Minibinder design against a clostridial glycerol-3-phosphate responsive antiterminator

A phenylalanine on a strand of the target was the landmark of this site, a large aromatic side chain followed in sequence by a loop bearing two leucines and an aspartate. The target was the glycerol-3-phosphate responsive antiterminator from Clostridia, possibly a single domain of it, and the binder was a 65-residue miniprotein. The structures and binding outcomes described here were all computed, and none was measured.

Target sequence: MSLKSILNRLEDFPVIAASREKEALARAGEADAGIVFALGGDVLELAGQVRRLQEAGKKVFVHIDLVDGVSRNPAGVRLIARHIRPDGLITTRSPLIRVAAEEGMRTILRMFLLDSASLGSGIKMVRECRPDMVEVMPGLLPEAIAQFKAAIPQPIIAGGMIVRKDHIYAALSAGALAVSTSCEALWRE

Starting binder sequence: MKKVTDESLVNVIALYFKDKGIGEAIANMDDEEFEEFVREFMEKYGVTDFEKLKKFLKRVKEKLK

Modelled complex:
């Protein structure tokens, strides 16, 4: 999977369709968003869901931490890479980033900021594990996005709690390359 | 750009829940309901430290009162 292809899609339409619901993921195949985050689901059904989205022209990332039936370890990463075959992997677990990259997937390290100290430790983690991209949550705090943008070279995705267009504009203005949202109204121009 | 503070994180999440129309429901949760809410939040956003998240969300709950 080409990182450049993913980045070009986000520059064209900077909204990622994200969902844990299989019907919503199917509807993401018809939306304007070029990138889809599959944020869960039954491992036994996930390969078919990913394939249908890819056949609809989407690049699909799977969040291993949220998939039912998959261990959050190197064996689970290999299962996703070899049997589900998404374009990339999302995880909050930094050791899995290198395993996913070795399997040929694009990588997103996802983090949720619970206090101001998490920002510094998050930056350190990104520098150590070197994901292709970083998702920072909550997506509603532009100053957090700006601090990451100043501290790391990776493209930043703002995620979590984005439900209006002004949330998107604020995140992009702060330096995010894109936002992720489960709000289906935002998946289209 | 202003620095991220613990309070700015609490405030933005409290405002989100208020705008979503569930602020009063969260404010009025009993302890059992609140712990289930914390576990649902953990699963949704991939947070792994239950006690740290519970402490954070308790501050959010207090802000919603």
């Amino acid at each position: 999977m080409s990182l450049k292809s993913i980045l070009n899609r986000l520059e064209d339409f900077p909204v990622i369709a994200a969902s844990r619901e299989k019907e919503a993921l199917a509807r993401a195949g018809e939306a304007d968003a070029g990138i889809v985050f599959a944020l869960g689901g039954d491992v036994l059904e996930l390969a078919g869901q990913v394939r249908r989205l890819q056949e609809a022209g989407k690049k699909v990332f799977v969040h291993i931490d949220l998939v039912d039936g998959v261990s959050r370890n190197p064996a689970g990463v290999r299962l996703i890479a070899r049997h589900i075959r998404p374009d990339g992997l999302i995880t909050t677990r930094s050791p899995l980033i290198r395993v996913a990259a070795e399997e040929g997937m694009r990588t997103i390290l996802r983090m949720f900021l619970l206090d101001s100290a998490s920002l510094g430790s998050g930056i350190k983690m990104v520098r150590e594990c070197r994901p292709d991209m970083v998702e920072v949550m909550p997506g509603l705090l532009p100053e957090a996005i700006a601090q990451f943008k100043a501290a790391i070279p990776q493209p930043i995705i703002a995620g979590g709690m984005i439900v209006r267009k002004d949330h998107i504009y604020a995140a992009l203005s702060a330096g995010a390359l894109a936002v992720s949202t489960s709000c289906e109204a935002l998946w289209r121009e | 750009m202003k620095k991220v503070t613990d309070e700015s994180l609490v405030n933005v999440i409290a405002l989100y829940f208020k705008d979503k129309g569930i602020g009063e429901a969260i404010a009025n949760m009993d302890d059992e309901e609140f712990e289930e809410f914390v576990r649902e939040f953990m699963e949704k956003y991939g947070v792994t430290d239950f006690e740290k998240l519970k402490k954070f969300l308790k501050r959010v709950k207090e802000k919603l009162k």

That phenylalanine was the target's F112. In the starting model, the binder's F41, Y45 and V47 gathered around it, while the binder's fourth helix lay against the target's L114. The binder's N-terminal loop and first helix ran from the target's E143 past D115, S116, L141 and L140 to M161 and R164. Each trial mutated the best design so far and was compared with it. All mutations were in the binder.

Trial 1. Under K to H at position 2, F to V at position 41 and K to M at position 44, the interface was predicted to become much weaker. Positions 2 and 44 only grazed the target before and after. F41, in the third helix, had rested against the target's F112 and M161, whereas valine held no lasting contact. The binder's L9, Y16 and Y45 also lost the target's P138, L140 and M161, respectively. The missing ring was the likeliest cause, though this trial did not isolate it, and the starting design stayed.

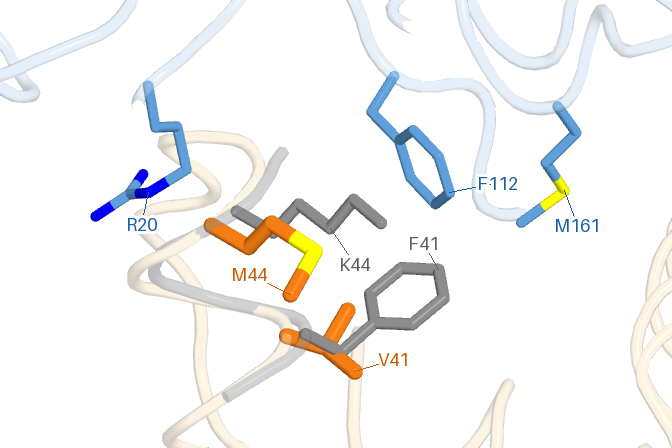
K to M at position 44 and F to V at position 41 with the target's R20, F112 and M161, showing old side chains in gray, new ones in orange and target residues in blue. Here and below, any dashes link polar atoms that lie close in one sampled model; a bond that most other predictions lack is treated as absent in the text.

Trial 2. The variant with K to E at position 44 showed essentially unchanged predicted binding. Lysine and glutamate alike only brushed the target's R20, L66 and R110. This third-helix position was probably too peripheral for a charge reversal to matter, and the mutation was not kept.

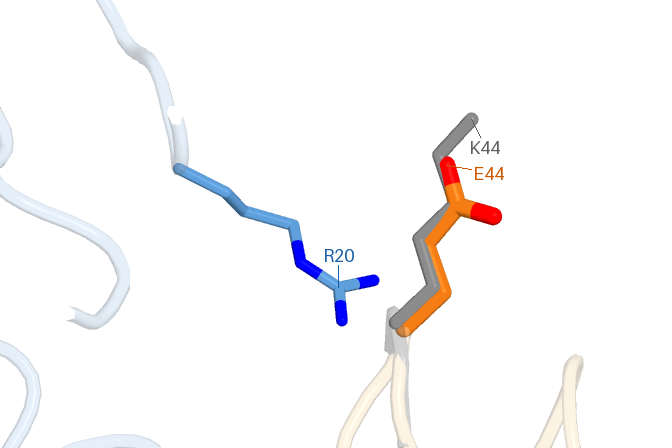
K to E at position 44, with the target's R20.

Trial 3. I'd call L to R at position 53 a heavy loser for predicted binding. Arginine still reached the target's L114 from the fourth helix, as leucine had, but put a charge against a hydrophobic side chain. The binder's K52 lost its salt bridge to the target's D115, the binder's D6 came near that same negative charge, and Y16 lost the target's L140. These shifts suggested that arginine disturbed how the binder sat. Leucine stayed.

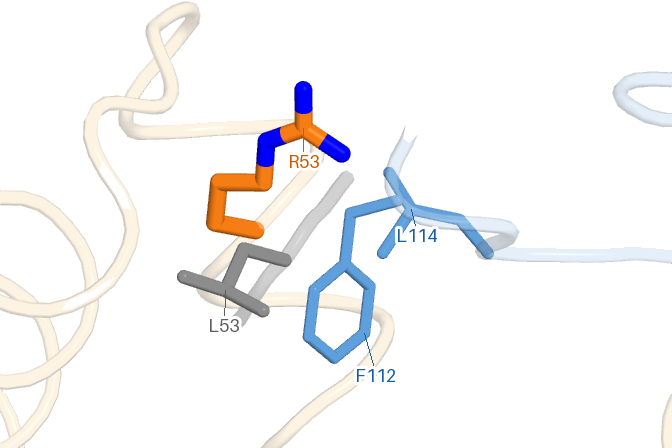
L to R at position 53, with the target's F112 and L114.

Trial 4. Under E to K at position 43, K to Q at position 52 and L to V at position 53, the predicted interface became neither stronger nor weaker. Position 43 traded a salt bridge with the target's R20 for a potentially repulsive approach. Q52 kept the target's L114 but gave up the bridge to D115, V53 only skimmed L114, and the binder's F41 lost M161. Neither salt bridge seemed essential, and position 53 apparently accepted a smaller hydrophobic residue more readily than arginine. Nothing was carried forward.

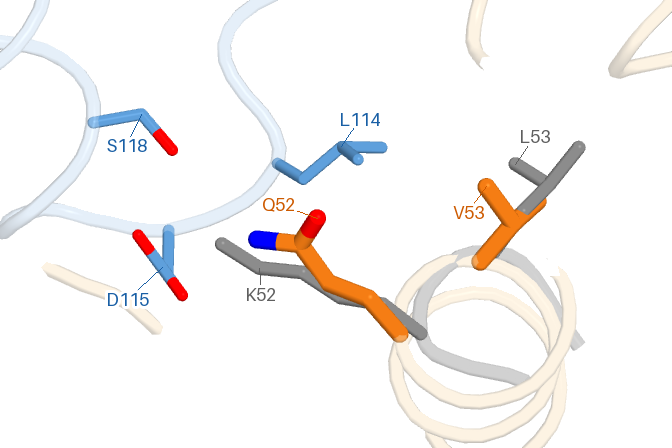
K to Q at position 52 and L to V at position 53, with the target's L114, D115 and S118.

Trial 5. The variant with F to L at position 41 showed far poorer predicted binding. Leucine kept no stable hold on the target's F112 or M161, and the binder's L9, Y16 and Y45 lost the same contacts as in trial 1. With the position now isolated, hydrophobicity alone looked insufficient. The broad, flat ring probably both filled this spot and helped seat the rest of the binder, so F41 stayed.

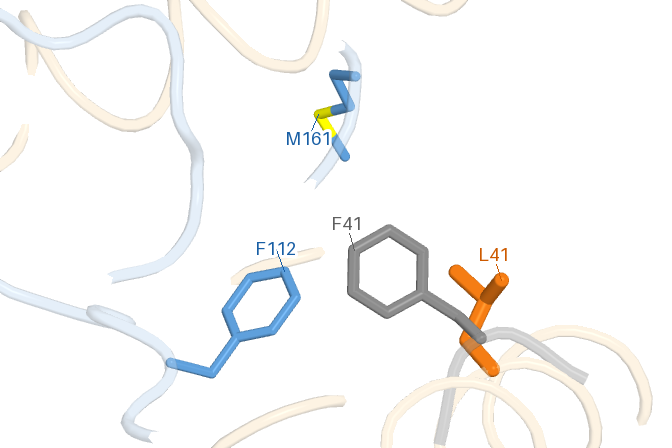
F to L at position 41, with the target's F112 and M161.

Trial 6. I'd call L to I at position 9, V to A at position 12 and K to E at position 44 neutral together for predicted binding. In the first helix, I9 retained the target's L113, D115 and L141 but not P138. A12 hardly reached L140 and L141, which valine had covered, and position 44 remained marginal. The binder's V4 also lost L141. This edge seemed to tolerate a little less packing, although opposing effects could have cancelled. The set was not kept.

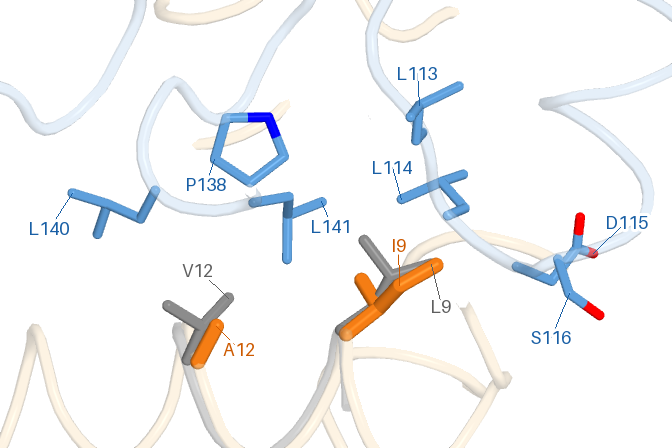
L to I at position 9 and V to A at position 12, with target residues including L113, D115, P138, L140 and L141.

Trial 7. Under Y to H at position 45, the interface was predicted to become weaker. Tyrosine had reached from the third helix across the target's F112, M137 and M161, and histidine no longer touched M161. A smaller, more polar ring presumably covered this sulfur-rich hydrophobic patch less well. Y45 stayed.

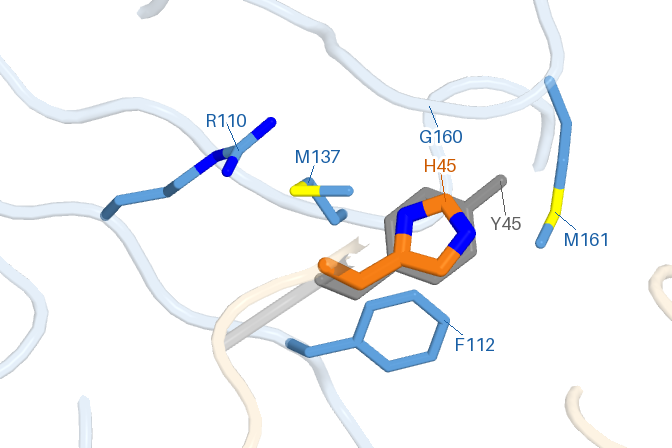
Y to H at position 45, with target residues including F112, M137 and M161.

Trial 8. The variant with Y to L at position 16, F to M at position 41 and E to L at position 43 showed much poorer predicted binding. L16 preserved tyrosine's contacts with the target's L140 and M161, while L43 gave up the bridge to R20. M41 lost F112 and only grazed M161. The binder's F17 picked up M161, but L9 lost P138 and V12 lost L140. The result fitted a need for the ring at position 41, though the other mutations could have contributed. None was kept.

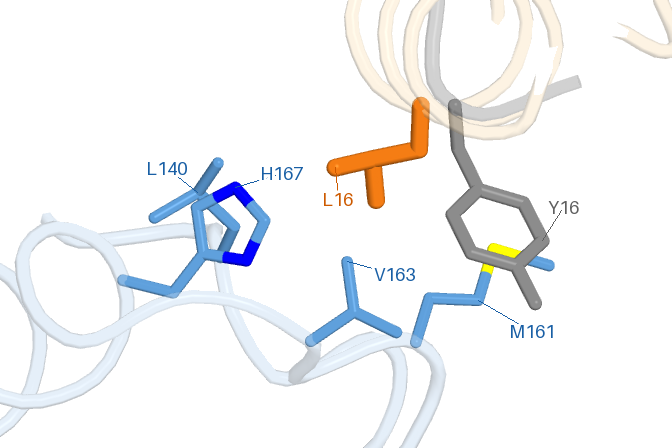
Y to L at position 16, with the target's L140, M161, V163 and H167.

Trial 9. I'd call D to R at position 6 a major loser for predicted binding. At the start of the first helix, D6 had lain against the target's D115 and hydrogen-bonded to both the backbone and side chain of S116. The arginine variant could not be placed reliably on the target, so its contacts were unknown. Arginine is long and donates hydrogen bonds, and it probably could not replace a short acceptor, even with the acidic D115 nearby. D6 stayed.

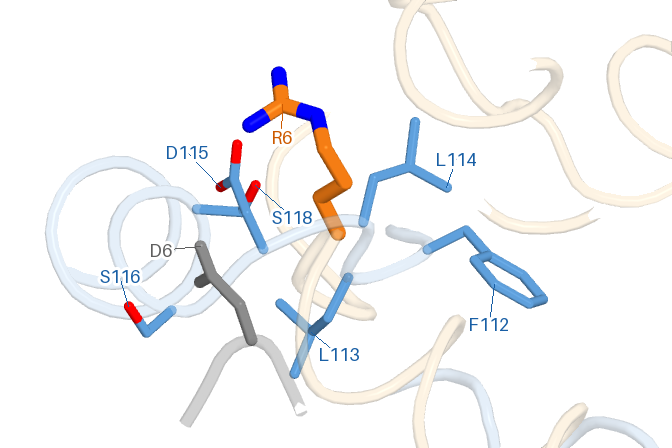
D to R at position 6, with the variant laid onto the earlier design's pose beside target residues including D115 and S116.

Trial 10. Under L to I at position 9 and T to E at position 48, the interface was predicted to become stronger. I9 exchanged the target's P138 for L114 while keeping L113, D115 and L141. In the loop before the fourth helix, T48 had made no lasting contact, whereas E48 formed a salt bridge with the target's R93 despite lying near the acidic D65. The binder's V4 lost L141, and L53 lost L114. The new bridge was a plausible source of the gain, but neither mutation was tested alone. Both entered the best design so far.

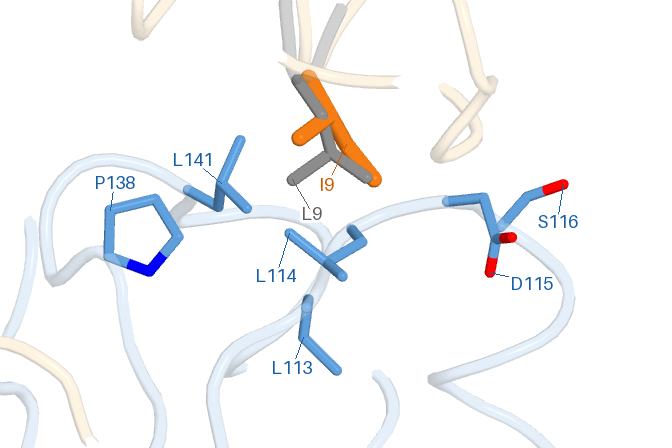
L to I at position 9, with target residues including L113, L114, D115, P138 and L141.

Trial 11. The variant with V to A at position 12 and E to D at position 48 showed about the same predicted binding. Alanine again nearly lost the target's L140 and L141. D48 kept the bridge to R93, added another to R72 and was no longer close to D65. Either acid appeared to suit this basic patch, though the combination could have masked offsetting effects. V12 and E48 stayed.

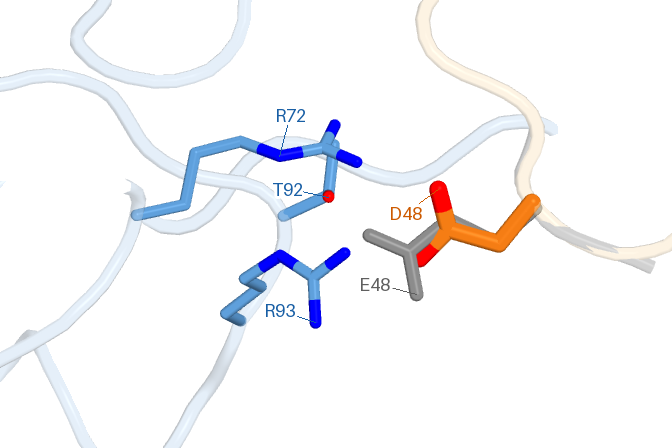
E to D at position 48, with the target's R72, T92 and R93.

Trial 12. I'd call K to E at position 44, now on the updated design, neutral for predicted binding. Lysine had just reached the target's R110, and glutamate lightly touched R20, L66 and R110. As in trial 2, nearby arginines did not yield a salt bridge, and K44 stayed.

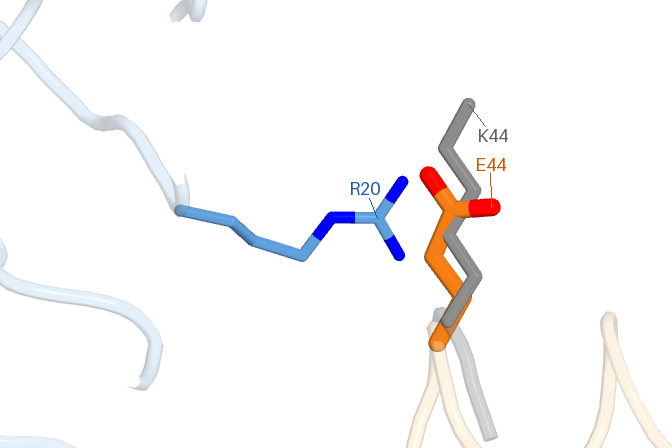
K to E at position 44, with the target's R20.

Trial 13. Under K to G at position 2, the predicted interface became neither stronger nor weaker. Both residues made only glancing contact with the target's E143 from the N-terminal loop, and the binder's L53 regained L114. The lysine side chain seemed to contribute little, and the mutation was not adopted.

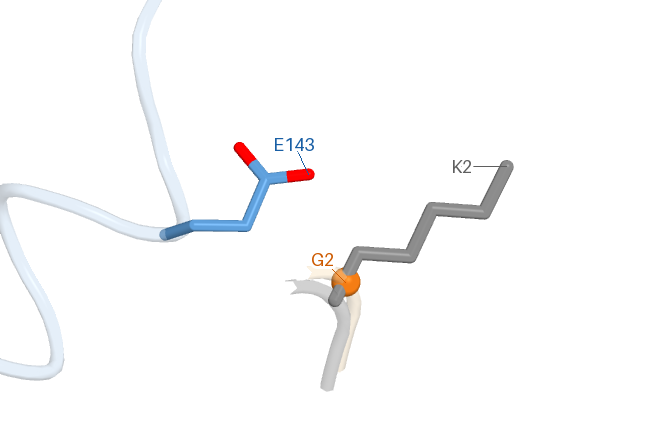
K to G at position 2, with the target's E143.

Trial 14. The variant with F to L at position 56 showed better predicted binding. Both side chains lay against the target's L114 from the fourth helix, and the differences arose elsewhere. The binder's K3 gained the target's Q147, S8 hydrogen-bonded to E143 and V12 gained P138, while M1 lost E143, I9 lost L141 and I13 lost P138. The smaller side chain may have let the binder settle differently, but the local contacts did not explain the gain. L56 was carried forward.

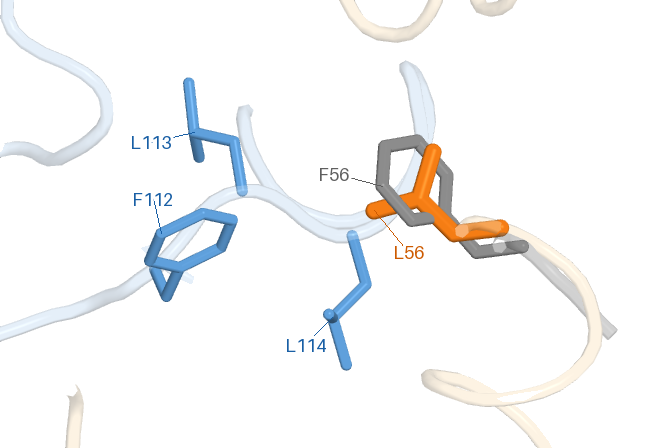
F to L at position 56, with the target's F112, L113 and L114.

Trial 15. I'd call Y to H at position 16, D to E at position 19 and G to V at position 46 a winner together for predicted binding. H16 kept the contact with the target's M161, and E19 kept the salt bridge to R164. In the loop after the third helix, glycine had hardly reached L66 and T92, whereas valine settled against both and against D65. The binder's V4 gained a backbone hydrogen bond to Q147 and I9 regained L141, while V4 and S8 lost E143. Filling the space at position 46 was the most obvious explanation, though it was not isolated. All three mutations were kept.

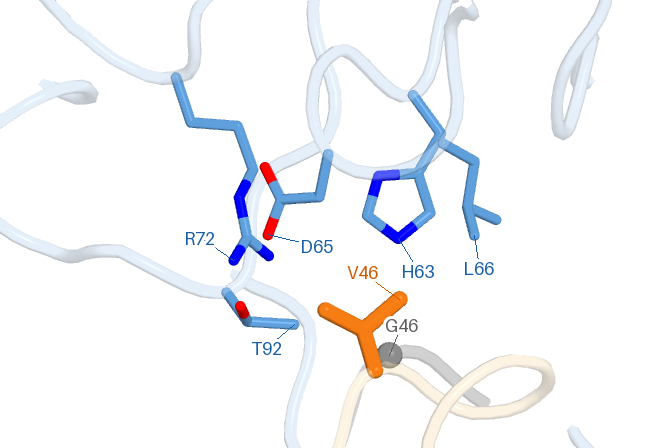
G to V at position 46, with target residues including D65, L66 and T92.

Trial 16. Under D to Y at position 49, the interface was predicted to become weaker. This loop aspartate had only grazed the target's L114, and tyrosine made fuller contact. However, the binder's V4 lost its backbone hydrogen bond to Q147 while regaining E143. The added bulk may have shifted the binder, at a cost that outweighed the extra packing. D49 stayed.

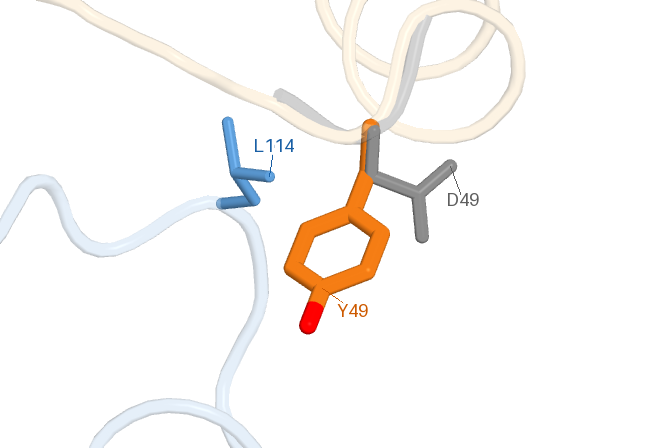
D to Y at position 49, with the target's L114.

Trial 17. The variant with K to H at position 2 and I to T at position 9 showed poorer predicted binding. H2 moved onto the target's S116. T9 hydrogen-bonded to the backbone of L113 and touched P138, but gave up isoleucine's packing with L113, D115 and L141. The binder's M1 lost A146, K3 and V4 lost Q147, and D6 came near the like charge of D115. A small polar residue probably suited this hydrophobic spot poorly, although H2 may have shared responsibility. Neither was kept.

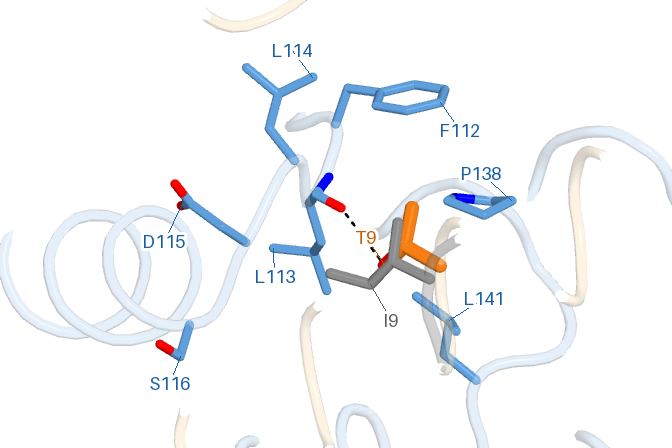
I to T at position 9, with target residues including L113, D115, P138 and L141.

Trial 18. I'd call V to Y at position 4, Y to S at position 45 and E to K at position 48 a severe loser together for predicted binding. Y4 spread onto the target's L113, D115 and E143 and hydrogen-bonded to the D115 backbone, but lost valine's bond to Q147. The binder's M1 lost A146. S45 kept only F112, leaving M137 and M161, and K48 replaced the bridge to R93 with a meeting of positive charges. The losses at positions 45 and 48 fitted earlier trials, but the effects could not be separated. The set was dropped.

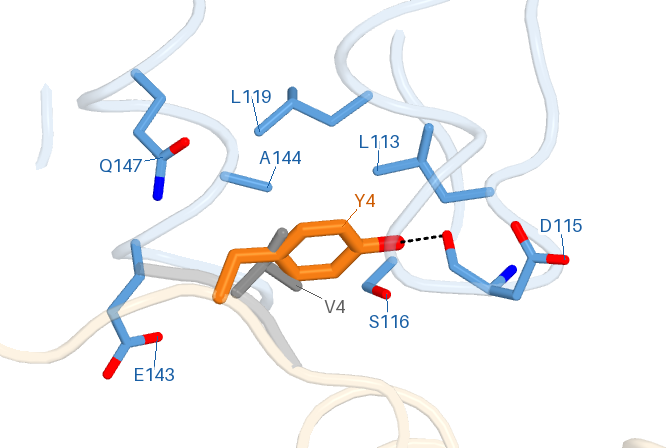
V to Y at position 4, with target residues including L113, D115, S116, E143 and Q147.

The best design overall came from trial 15, with a confidently modelled interface and far better predicted binding than the start. It carried I9, H16, E19, V46, E48 and L56.

Final binder sequence: MKKVTDESIVNVIALHFKEKGIGEAIANMDDEEFEEFVREFMEKYVVEDFEKLKKLLKRVKEKLK

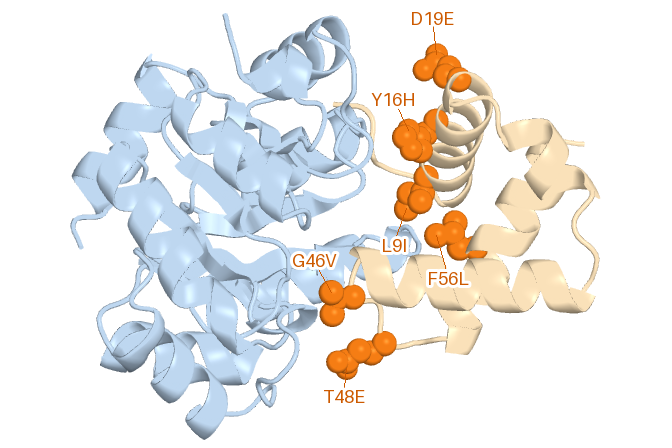
The whole final complex, with the target in pale blue, the binder in pale orange and side chains that differ from the start as orange spheres.

The predictions favored large aromatic residues at binder positions 41 and 45 over the target's F112, M137 and M161, and a short hydrogen-bond acceptor, aspartate, at position 6 facing S116. They also favored leucines at positions 53 and 56 against the target's L114. With less certainty, because these came from combined mutations, they favored leucine or isoleucine at position 9 near L113 and L141, valine at position 46 against L66 and T92, and an acid at position 48 facing R93. Positions 2 and 44 were indifferent to the single substitutions tried. The predictions argued against aliphatic replacements at 41, smaller polar residues at 45, arginine at 6 or 53 and tyrosine at 49, and more tentatively against threonine at 9 and lysine at 48.